# Engineering an antibody Fv against an Hpt domain protein

The target, an Hpt domain-containing protein from Paracoccaceae: MRMTGGVRMLPGGIAGALQRAGIGPDDGTLDVMAFETILAEFGPDLLSRVAASFRAEAQGALDALDTAVAARDAVAAGQQCHFIKGSALYLALGRLSGLCERLEGEARSGECPGPDAAASLRAEVIHGLDALIALGLLTDR

The starting Fv: VH: EVQLQESGPSLVKPSQTLSLTCSVTGVSYHKKLLNWIRKFPGNKFEYMGYILHRRFIYYNPSLKSRISFTRDTSKNQFYLKLNSVTTEDTATYYCAIDLKMIWGAGTTVTVSS VL: DVVMTQSPVSLPVSLGDQASISCRSSQSLVDSSGNNLLHWFLQKPGQSPKLLIYKASKRASGVPDRFSGSGSGTDFTFKISRVEAEDLGVYFCFQTHQDPITFGGGTKLEIK

In silico complex, binder last:
């Protein structure tokens, strides 16, 4: 499938860029079809700024989640999951947004996410950032 | 089908804060850029800014000290506040989604004593 | 800010005529992927604006093929191949390449 209006004219398109970075194009890290739609609507320049905003805010959101989990504050934990979910959706980070949705739903029912869930969400944020770097939307730090 | 509806006061006194609501139906807006635009008498449009989420907001510098955007995703609504209005803020206010813009119906606000 | 210059200000036509509207920008509107971020909408009296053409040449959903756009960089043209009564109103161009988004002054399409 040929990518049109693609991010920095990636050789082999989005799927090729992900594969070169060791990210399976079908493993759910990035919803490729949703990403193409978002890229077409925003263009590469705005979407890179959205990615940079996500990276800048993600650490604080994850730290706040860890604090809420330690305090067993389900409401605060759910708020952080909700924030990360929203940010992930704008970048088509499907696996991350799905994890956030599940944890938010549990928190809303009164079940505070545990430390293992918070660690899994942190790992998934890192996977998402790696995908964005592979796509040329972020620079490697 | 996507529909946007602006609501709020039609008359505001000078120095007060104008508060407007945009209600969105027919699409989940969590993936959409949400814009505010106003049209002055005489067919002059002014872009006010956009919000994607609470940490990604653009305000036109001409309004930056007076304007704020917020949203409530559970209600599919987003909000405009414009502080310290004057008669020069008399306009029809529109919300719109996406950069290419799908426009709302518009709401006319008059600033007068 | 990017200045958008639209001409003519008023365009009187007979029904069935071709109409042509010009829009120029003070800066190139080409993004890093080569897209021209120039768009056109119509506002009829008492109605909300309606998007017609986006990215210089792409018709919005439901827009008849008698409407077309062309151009690149700084010079853009909007055309109606055969004007119908429902096409009357004020046409605007606008750009989304540089913040703030800026608008042309409008072209009123009216019957001679």
């Amino acid at each position: 499938m040929r990518m049109t209006g693609g991010v920095r004219m990636l050789p082999g398109g989005i799927a090729g860029a992900l594969q070169r970075a060791g990210i399976g194009p079908d493993d759910g890290t990035l919803d490729v079809m949703a990403f193409e739609t978002i890229l077409a609507e925003f263009g590469p320049d705005l979407l890179s700024r959205v990615a940079a905003s996500f990276r800048a805010e993600a650490q604080g959101a994850l730290d706040a989640l860890d604090t809420a989990v330690a305090a067993r504050d389900a409401v605060a934990a759910g708020q952080q999951c909700h924030f990360i979910k929203g940010s992930a959706l704008y970048l088509a980070l499907g696996r991350l947004s799905g994890l956030c949705e599940r944890l938010e739903g549990e928190a809303r029912s009164g079940e505070c996410p545990g430390p293992d869930a918070a660690a899994s969400l942190r790992a998934e944020v890192i996977h998402g950032l790696d995908a964005l770097i592979a796509l040329g939307l972020l620079t490697d730090r | 089908e996507v529909q946007l509806q602006e609501s709020g006061p039609s008359l505001v006194k000078p120095s007060q804060t104008l508060s407007l609501t945009c209600s969105v139906t027919g699409v989940s807006y969590h993936k959409k850029l949400l814009n505010w635009i106003r049209k002055f008498p005489g067919n002059k449009f002014e872009y006010m800014g956009y919000i994607l989420h609470r940490r990604f907001i653009y305000y036109n510098p001409s309004l930056k000290s007076r304007i704020s955007f917020t949203r409530d995703t559970s209600k599919n609504q987003f909000y405009l506040k414009l502080n310290s209005v004057t008669t020069e803020d008399t306009a029809t206010y529109y919300c719109a989604i996406d950069l290419k813009m799908i426009w709302g119906a518009g709401t006319t606000v008059t600033v007068s004593s | 800010d990017v200045v958008m210059t639209q001409s003519p200000v008023s365009l009187p036509v007979s029904l069935g005529d071709q109409a042509s509207i010009s829009c120029r920008s003070s800066q190139s509107l080409v993004d890093s992927s080569g897209n021209n971020l120039l768009h056109w909408f119509l506002q009829k009296p008492g109605q909300s604006p309606k998007l017609l053409i986006y990215k210089a040449s792409k018709r919005a959903s439901g827009v008849p093929d008698r409407f077309s756009g062309s151009g690149s960089g700084t010079d853009f043209t909007f055309k109606i191949s055969r004007v119908e009564a429902e096409d009357l109103g004020v046409y605007f161009c606008f750009q989304t390449h540089q913040d703030p988004i800026t608008f042309g002054g409008g072209t009123k399409l009216e019957i001679k």

The site is mostly helical. Target Phe42, Leu46, Val50, Phe83, Leu89 and Tyr90 offer hydrophobic surface, while Glu41, Asp45, Arg49 and Glu57 supply charge. Antibody residues are marked HC (heavy chain) or LC (light chain) and numbered sequentially along each chain.

All structures and outcomes here are computed, and none has been tested experimentally. Each trial modifies the incumbent, the best design so far, and is compared with it.

## Heavy-chain contacts with the helices

Trial 1 makes the change HC Phe56→Trp in CDR-H2, where the phenyl ring lies against target Leu46, Arg49, Val50 and Ser53. The variant is predicted to bind worse. It has no reliable modelled pose, but the larger indole may not fit this stretch of helix.

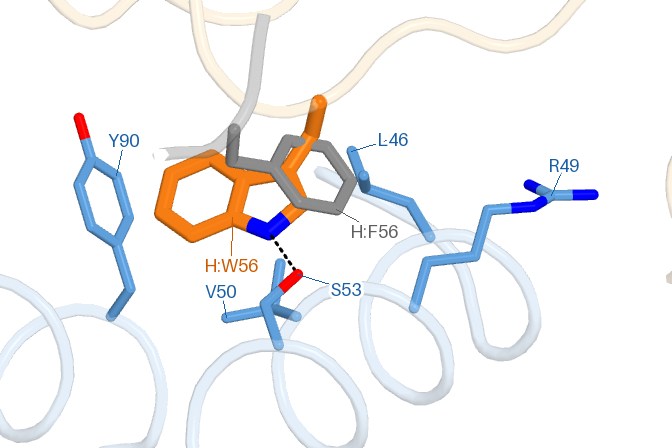
HC Phe56→Trp near target Leu46, Arg49, Val50, Ser53 and Tyr90, with the old side chain gray, the new one orange and target residues blue. Here and below, any dashes link polar atoms that lie close in one sampled model; only those that persist from model to model count as bonds in the text.

Trial 2 combines HC Arg54→Asn/Leu99→Phe. Arg54 only grazes target Phe83, whereas Leu99, in CDR-H3, packs against target Phe42 and Leu46. The pair ranks worse and cannot be placed with confidence. Crowding by the new ring is plausible, although either change could be responsible.

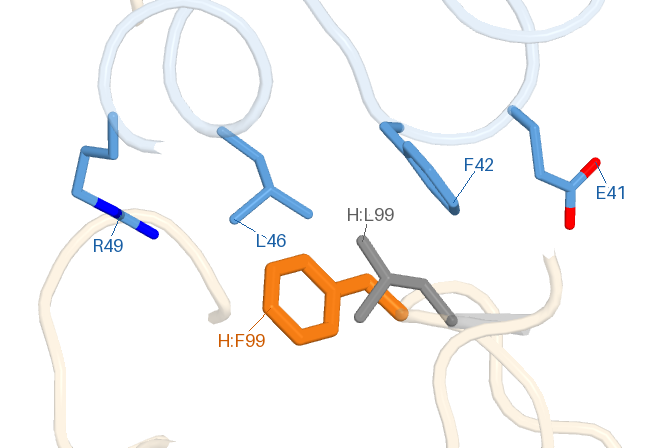
HC Leu99→Phe beside target Glu41, Phe42, Leu46 and Arg49.

## CDR-L1 and CDR-H1

In trial 3, LC Asp31→Glu lengthens a side chain that brushes target Gly43, Pro44 and Asp45. The change is predicted to be neutral and is not kept. Glutamate packs on target Pro44 but brings its charge close to Asp45, and HC Leu99 loses contact with target Phe42. These effects may cancel.

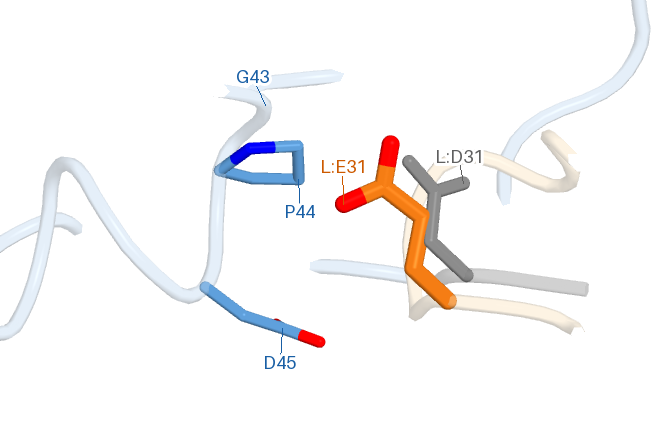
LC Asp31→Glu beside target Gly43, Pro44 and Asp45.

Trial 4 tests HC Lys32→Arg, at a position in marginal contact with target Tyr90. The result is a predicted gain, and the variant becomes the incumbent. The arginine makes no consistent contact with the target, so the contacts do not explain the improvement.

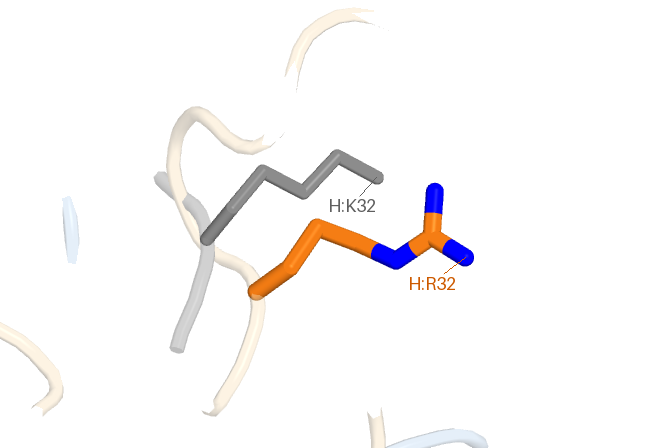
HC Lys32→Arg, with no target residue close enough to draw.

## CDR-H2 and CDR-H3

HC Asp98 rests against target Glu41, putting two negative charges together. Trial 5 removes one with HC Asp98→Ile. The variant is predicted to bind far worse, and its pose is uncertain. Aspartate may support the shape of CDR-H3 in a way that outweighs the apparent repulsion.

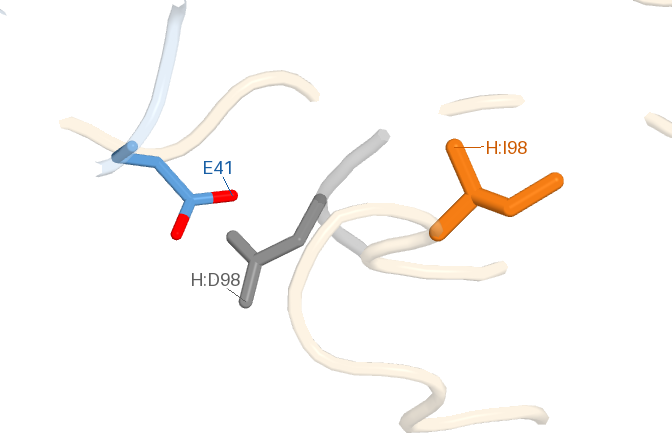
HC Asp98→Ile near target Glu41, with the variant laid onto the earlier design's pose.

Trial 6 introduces HC Leu52→Lys/Arg55→Leu. Leu52 sits among target Phe42, Val50 and Tyr90, with a backbone hydrogen bond to the last. Arg55 forms a salt bridge with target Glu57 and leans on Phe83. A large predicted loss follows, with no dependable pose. Placing a charge in a hydrophobic patch and removing a salt bridge could both be costly, and the trial does not separate them.

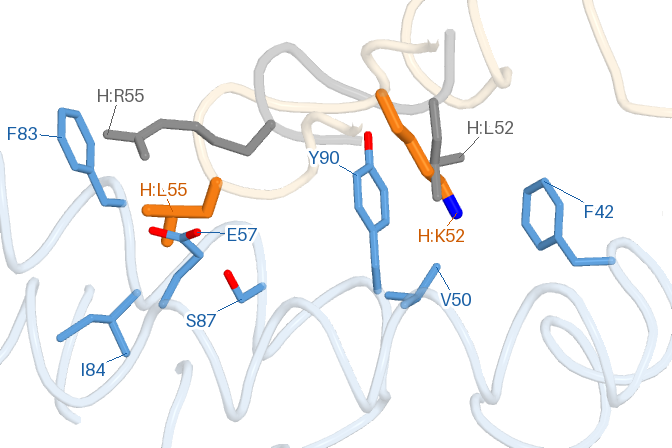
HC Leu52→Lys/Arg55→Leu amid target Phe42, Val50, Glu57, Phe83, Ile84, Ser87 and Tyr90.

Trial 7, HC Asp98→Arg, reverses the charge beside target Glu41. This is expected to reduce affinity sharply. No convincing pose emerges to show a salt bridge. As with isoleucine, the result suggests that aspartate has a role that simple charge matching misses.

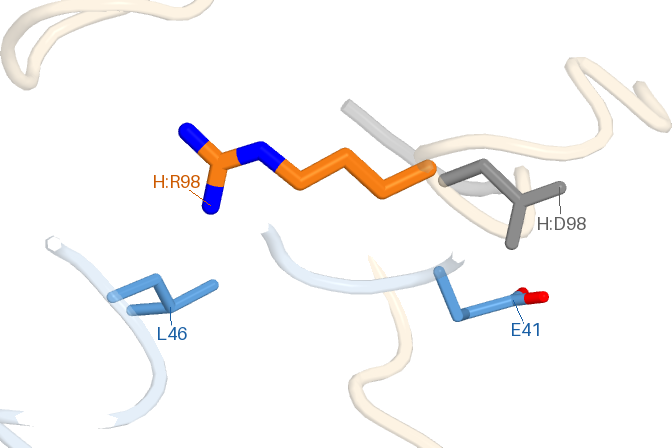
HC Asp98→Arg near target Glu41 and Leu46.

Trial 8 pairs HC Phe56→Tyr/Leu99→Phe, enlarging both side chains that flank target Leu46. Phe56 also touches target Arg49, Val50 and Ser53, and Leu99 touches Phe42. The combination ranks far worse and has no trustworthy pose. Both pairs containing HC Phe99 have fared poorly, which casts suspicion on it without isolating it from the added hydroxyl here.

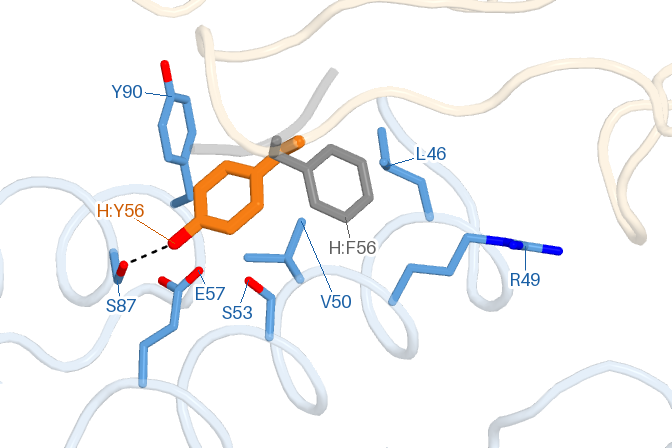
HC Phe56→Tyr near target Leu46, Arg49, Val50, Ser53, Glu57, Ser87 and Tyr90.

In trial 9, HC Leu99→Arg replaces the leucine on target Phe42 and Leu46 with a long, charged side chain. The variant is predicted to bind better and becomes the incumbent. Arg99 still packs on target Leu46, and its backbone hydrogen-bonds to Glu41, while HC Arg55 adds packing against target Glu57. Arginine's flexible hydrocarbon stem can stand in for leucine, and the new contacts may outweigh its proximity to the similarly charged target Arg49.

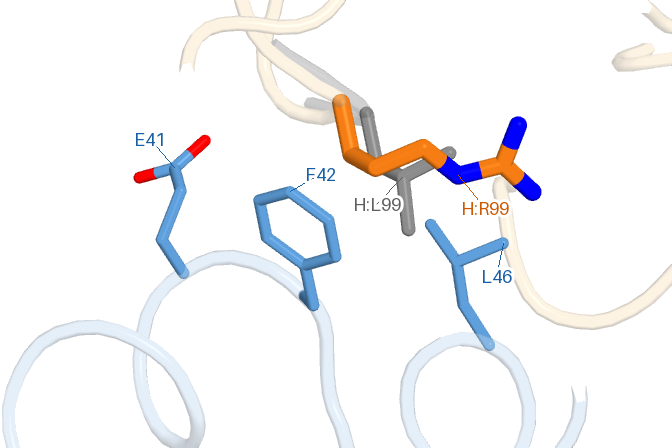
HC Leu99→Arg beside target Glu41, Phe42 and Leu46.

Trial 10 makes HC Asp98→Pro, again at the residue lying against target Glu41. The change is predicted to be strongly deleterious, and the pose is unresolved. Proline restricts the backbone, but similar losses with isoleucine and arginine point to the missing aspartate as the common cause.

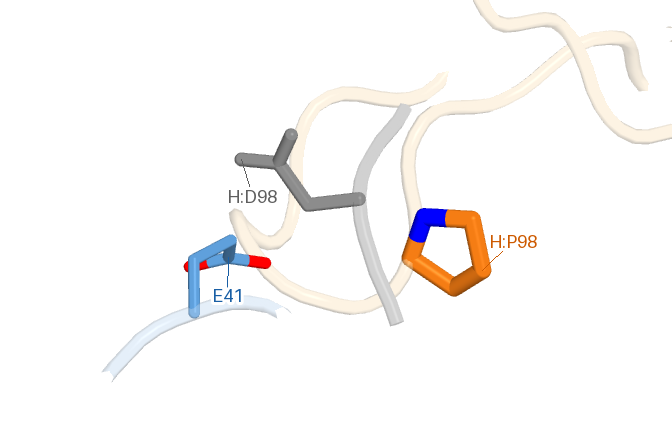
HC Asp98→Pro near target Glu41, with the variant laid onto the earlier design's pose.

Trial 11 tests HC Tyr50→Asp, where the ring lightly touches target Leu46 and Arg49. The variant ranks worse. Aspartate forms a salt bridge with target Arg49, but the pose shifts. New contacts join HC Leu33 to target Leu46, HC Arg55 to Ser87, and HC Phe56 to Tyr90. Meanwhile HC Leu52 loses target Val50 and its hydrogen bond to Tyr90, and HC His53 also leaves Tyr90. The salt bridge apparently does not repay this rearrangement.

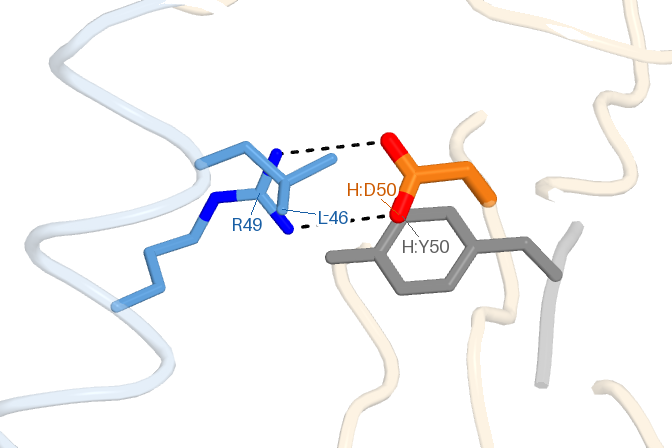
HC Tyr50→Asp beside target Leu46 and Arg49.

## The edges of the site

Trial 12 combines HC Tyr29→Ile/LC Ser33→Tyr. The tyrosine being replaced has no stable target contact, and the serine touches target Pro44. Together the changes are expected to enhance affinity, and both are carried forward. HC Ile29 makes no steady contact either, but LC Tyr33 spreads across target Met9, Leu39 and Pro44 and hydrogen-bonds to the backbone of Leu135. HC Leu33 gains packing on target Phe42 and Leu46, while HC Leu52 loses Val50 and its bond to Tyr90. The new ring's coverage of hydrophobic surface is a plausible explanation, though neither change is tested alone.

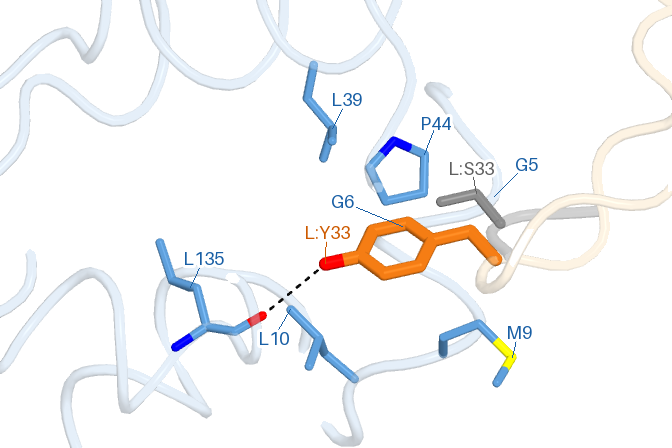
LC Ser33→Tyr among target Gly5, Gly6, Met9, Leu10, Leu39, Pro44 and Leu135.

Trial 13 shortens two basic residues with HC Lys31→Gly/Arg55→Asn. In the incumbent, Lys31 packs on target Leu89 and Tyr90, and Arg55 engages target Glu57, Phe83 and Ser87. The pair is predicted to be beneficial and gives a new incumbent. Gly31 only skims target Phe42 and Tyr90, and Asn55 trades the salt bridge for a hydrogen bond to Glu57. HC His30 now reaches target Tyr90, and HC Leu52 regains Val50. Smaller side chains may let the loops settle against the hydrophobic patch, but the credit cannot be divided.

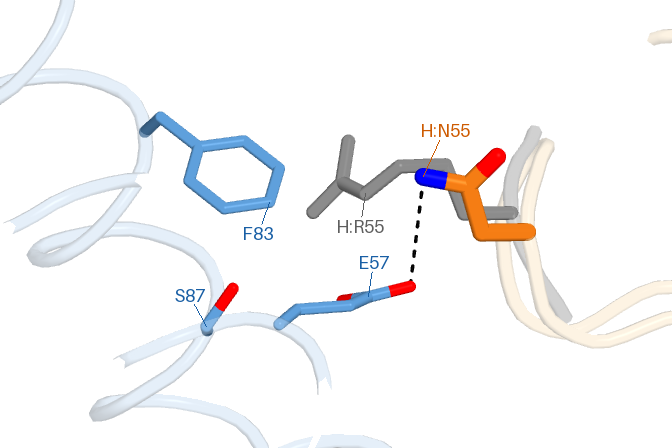
HC Arg55→Asn near target Glu57, Phe83 and Ser87.

## Around target Phe42

Trial 14 introduces HC Leu52→Ile/Asp98→Thr. The leucine contacts target Phe42, Val50 and Tyr90, and the aspartate adjoins Glu41. The variant is predicted to bind much worse. Ile52 keeps target Phe42 and Tyr90 and forms a backbone bond to the latter, but loses Val50. HC Asn55 picks up target Phe83. Thr98 still touches target Glu41, yet the hydrogen bonds from HC Arg99 to Glu41 and from LC Lys55 to the backbone of target Ala40 disappear. Either region could account for the loss.

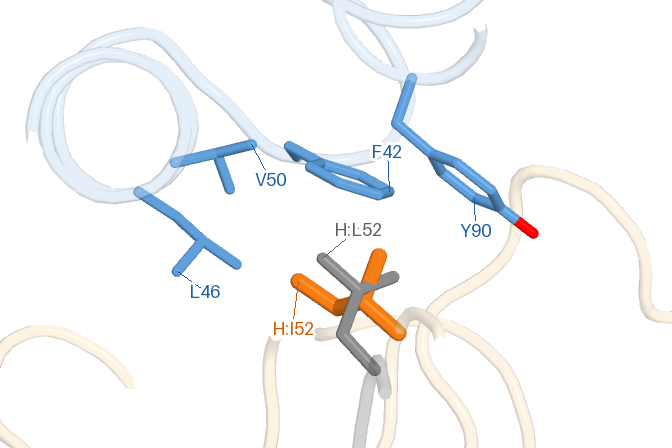
HC Leu52→Ile among target Phe42, Leu46, Val50 and Tyr90.

Trial 15 makes HC Leu52→Ile alone, at the same contact with target Phe42, Val50 and Tyr90. It too ranks far worse. Target Val50 is again lost, despite the backbone bond to Tyr90 and HC Asn55 packing on target Phe83. Isoleucine branches closer to the backbone than leucine and probably cannot fill the same space. This change suffices for a large predicted loss, leaving the effect of HC Thr98 unknown.

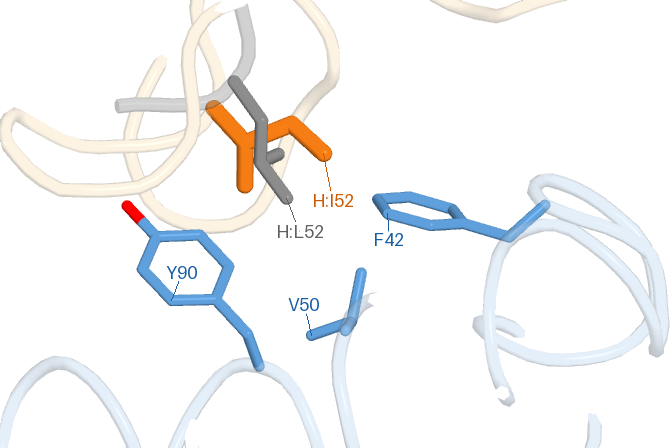
HC Leu52→Ile among target Phe42, Val50 and Tyr90.

Trial 16 combines HC Leu52→Ser/LC Tyr33→Arg, replacing the leucine on target Phe42, Val50 and Tyr90 and the ring on target Met9, Leu39 and Pro44. The outcome is a large predicted loss, without a credible pose. Serine is probably too small and polar for its patch, and arginine may be a poor substitute for the ring, but their shares are unknown.

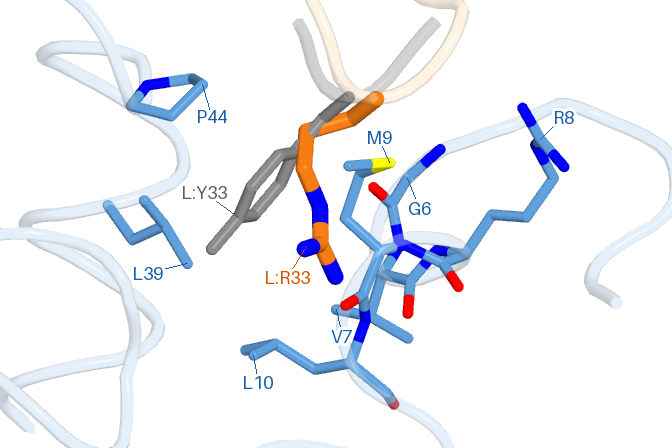
LC Tyr33→Arg near target Gly6, Val7, Arg8, Met9, Leu10, Leu39 and Pro44, with the variant laid onto the earlier design's pose.

## The resulting interface

The best design overall comes from trial 13: VH: EVQLQESGPSLVKPSQTLSLTCSVTGVSIHGRLLNWIRKFPGNKFEYMGYILHRNFIYYNPSLKSRISFTRDTSKNQFYLKLNSVTTEDTATYYCAIDRKMIWGAGTTVTVSS VL: DVVMTQSPVSLPVSLGDQASISCRSSQSLVDSYGNNLLHWFLQKPGQSPKLLIYKASKRASGVPDRFSGSGSGTDFTFKISRVEAEDLGVYFCFQTHQDPITFGGGTKLEIK

It carries HC Tyr29→Ile/Lys31→Gly/Lys32→Arg/Arg55→Asn/Leu99→Arg and LC Ser33→Tyr. It ranks far better than the starting Fv, and its predicted interface is moderately confident.

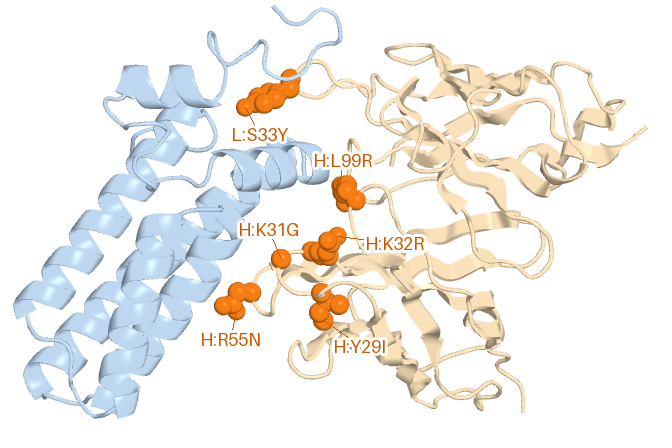
The final complex, with the target pale blue, the binder pale orange and side chains that differ from the start as orange spheres.

The predictions favor closely fitted hydrophobic side chains at the center: leucine at HC 52 against target Phe42, Val50 and Tyr90, and phenylalanine at HC 56 along Leu46 to Ser53. HC Leu33 adds packing on target Phe42 and Leu46, while HC His30, His53 and framework Arg71 meet target Tyr90.

Near target Glu41, they favor aspartate at HC 98 despite its charge, and arginine at HC 99, with HC Lys100 supplying a salt bridge. LC Asp99 pairs with target Arg49, and LC Ser32 and Lys55 hydrogen-bond to target Asp45 and Ala40, respectively, though none of these three is varied. Arginine is preferred at HC 32 for unclear reasons. An aromatic ring at LC 33 and smaller residues at HC 31 and 55 are supported only as parts of paired changes.

The predictions argue against replacing HC Leu52, even with its isomer, enlarging HC Phe56, removing HC Asp98, or trading HC Tyr50 for a salt bridge that displaces the central packing.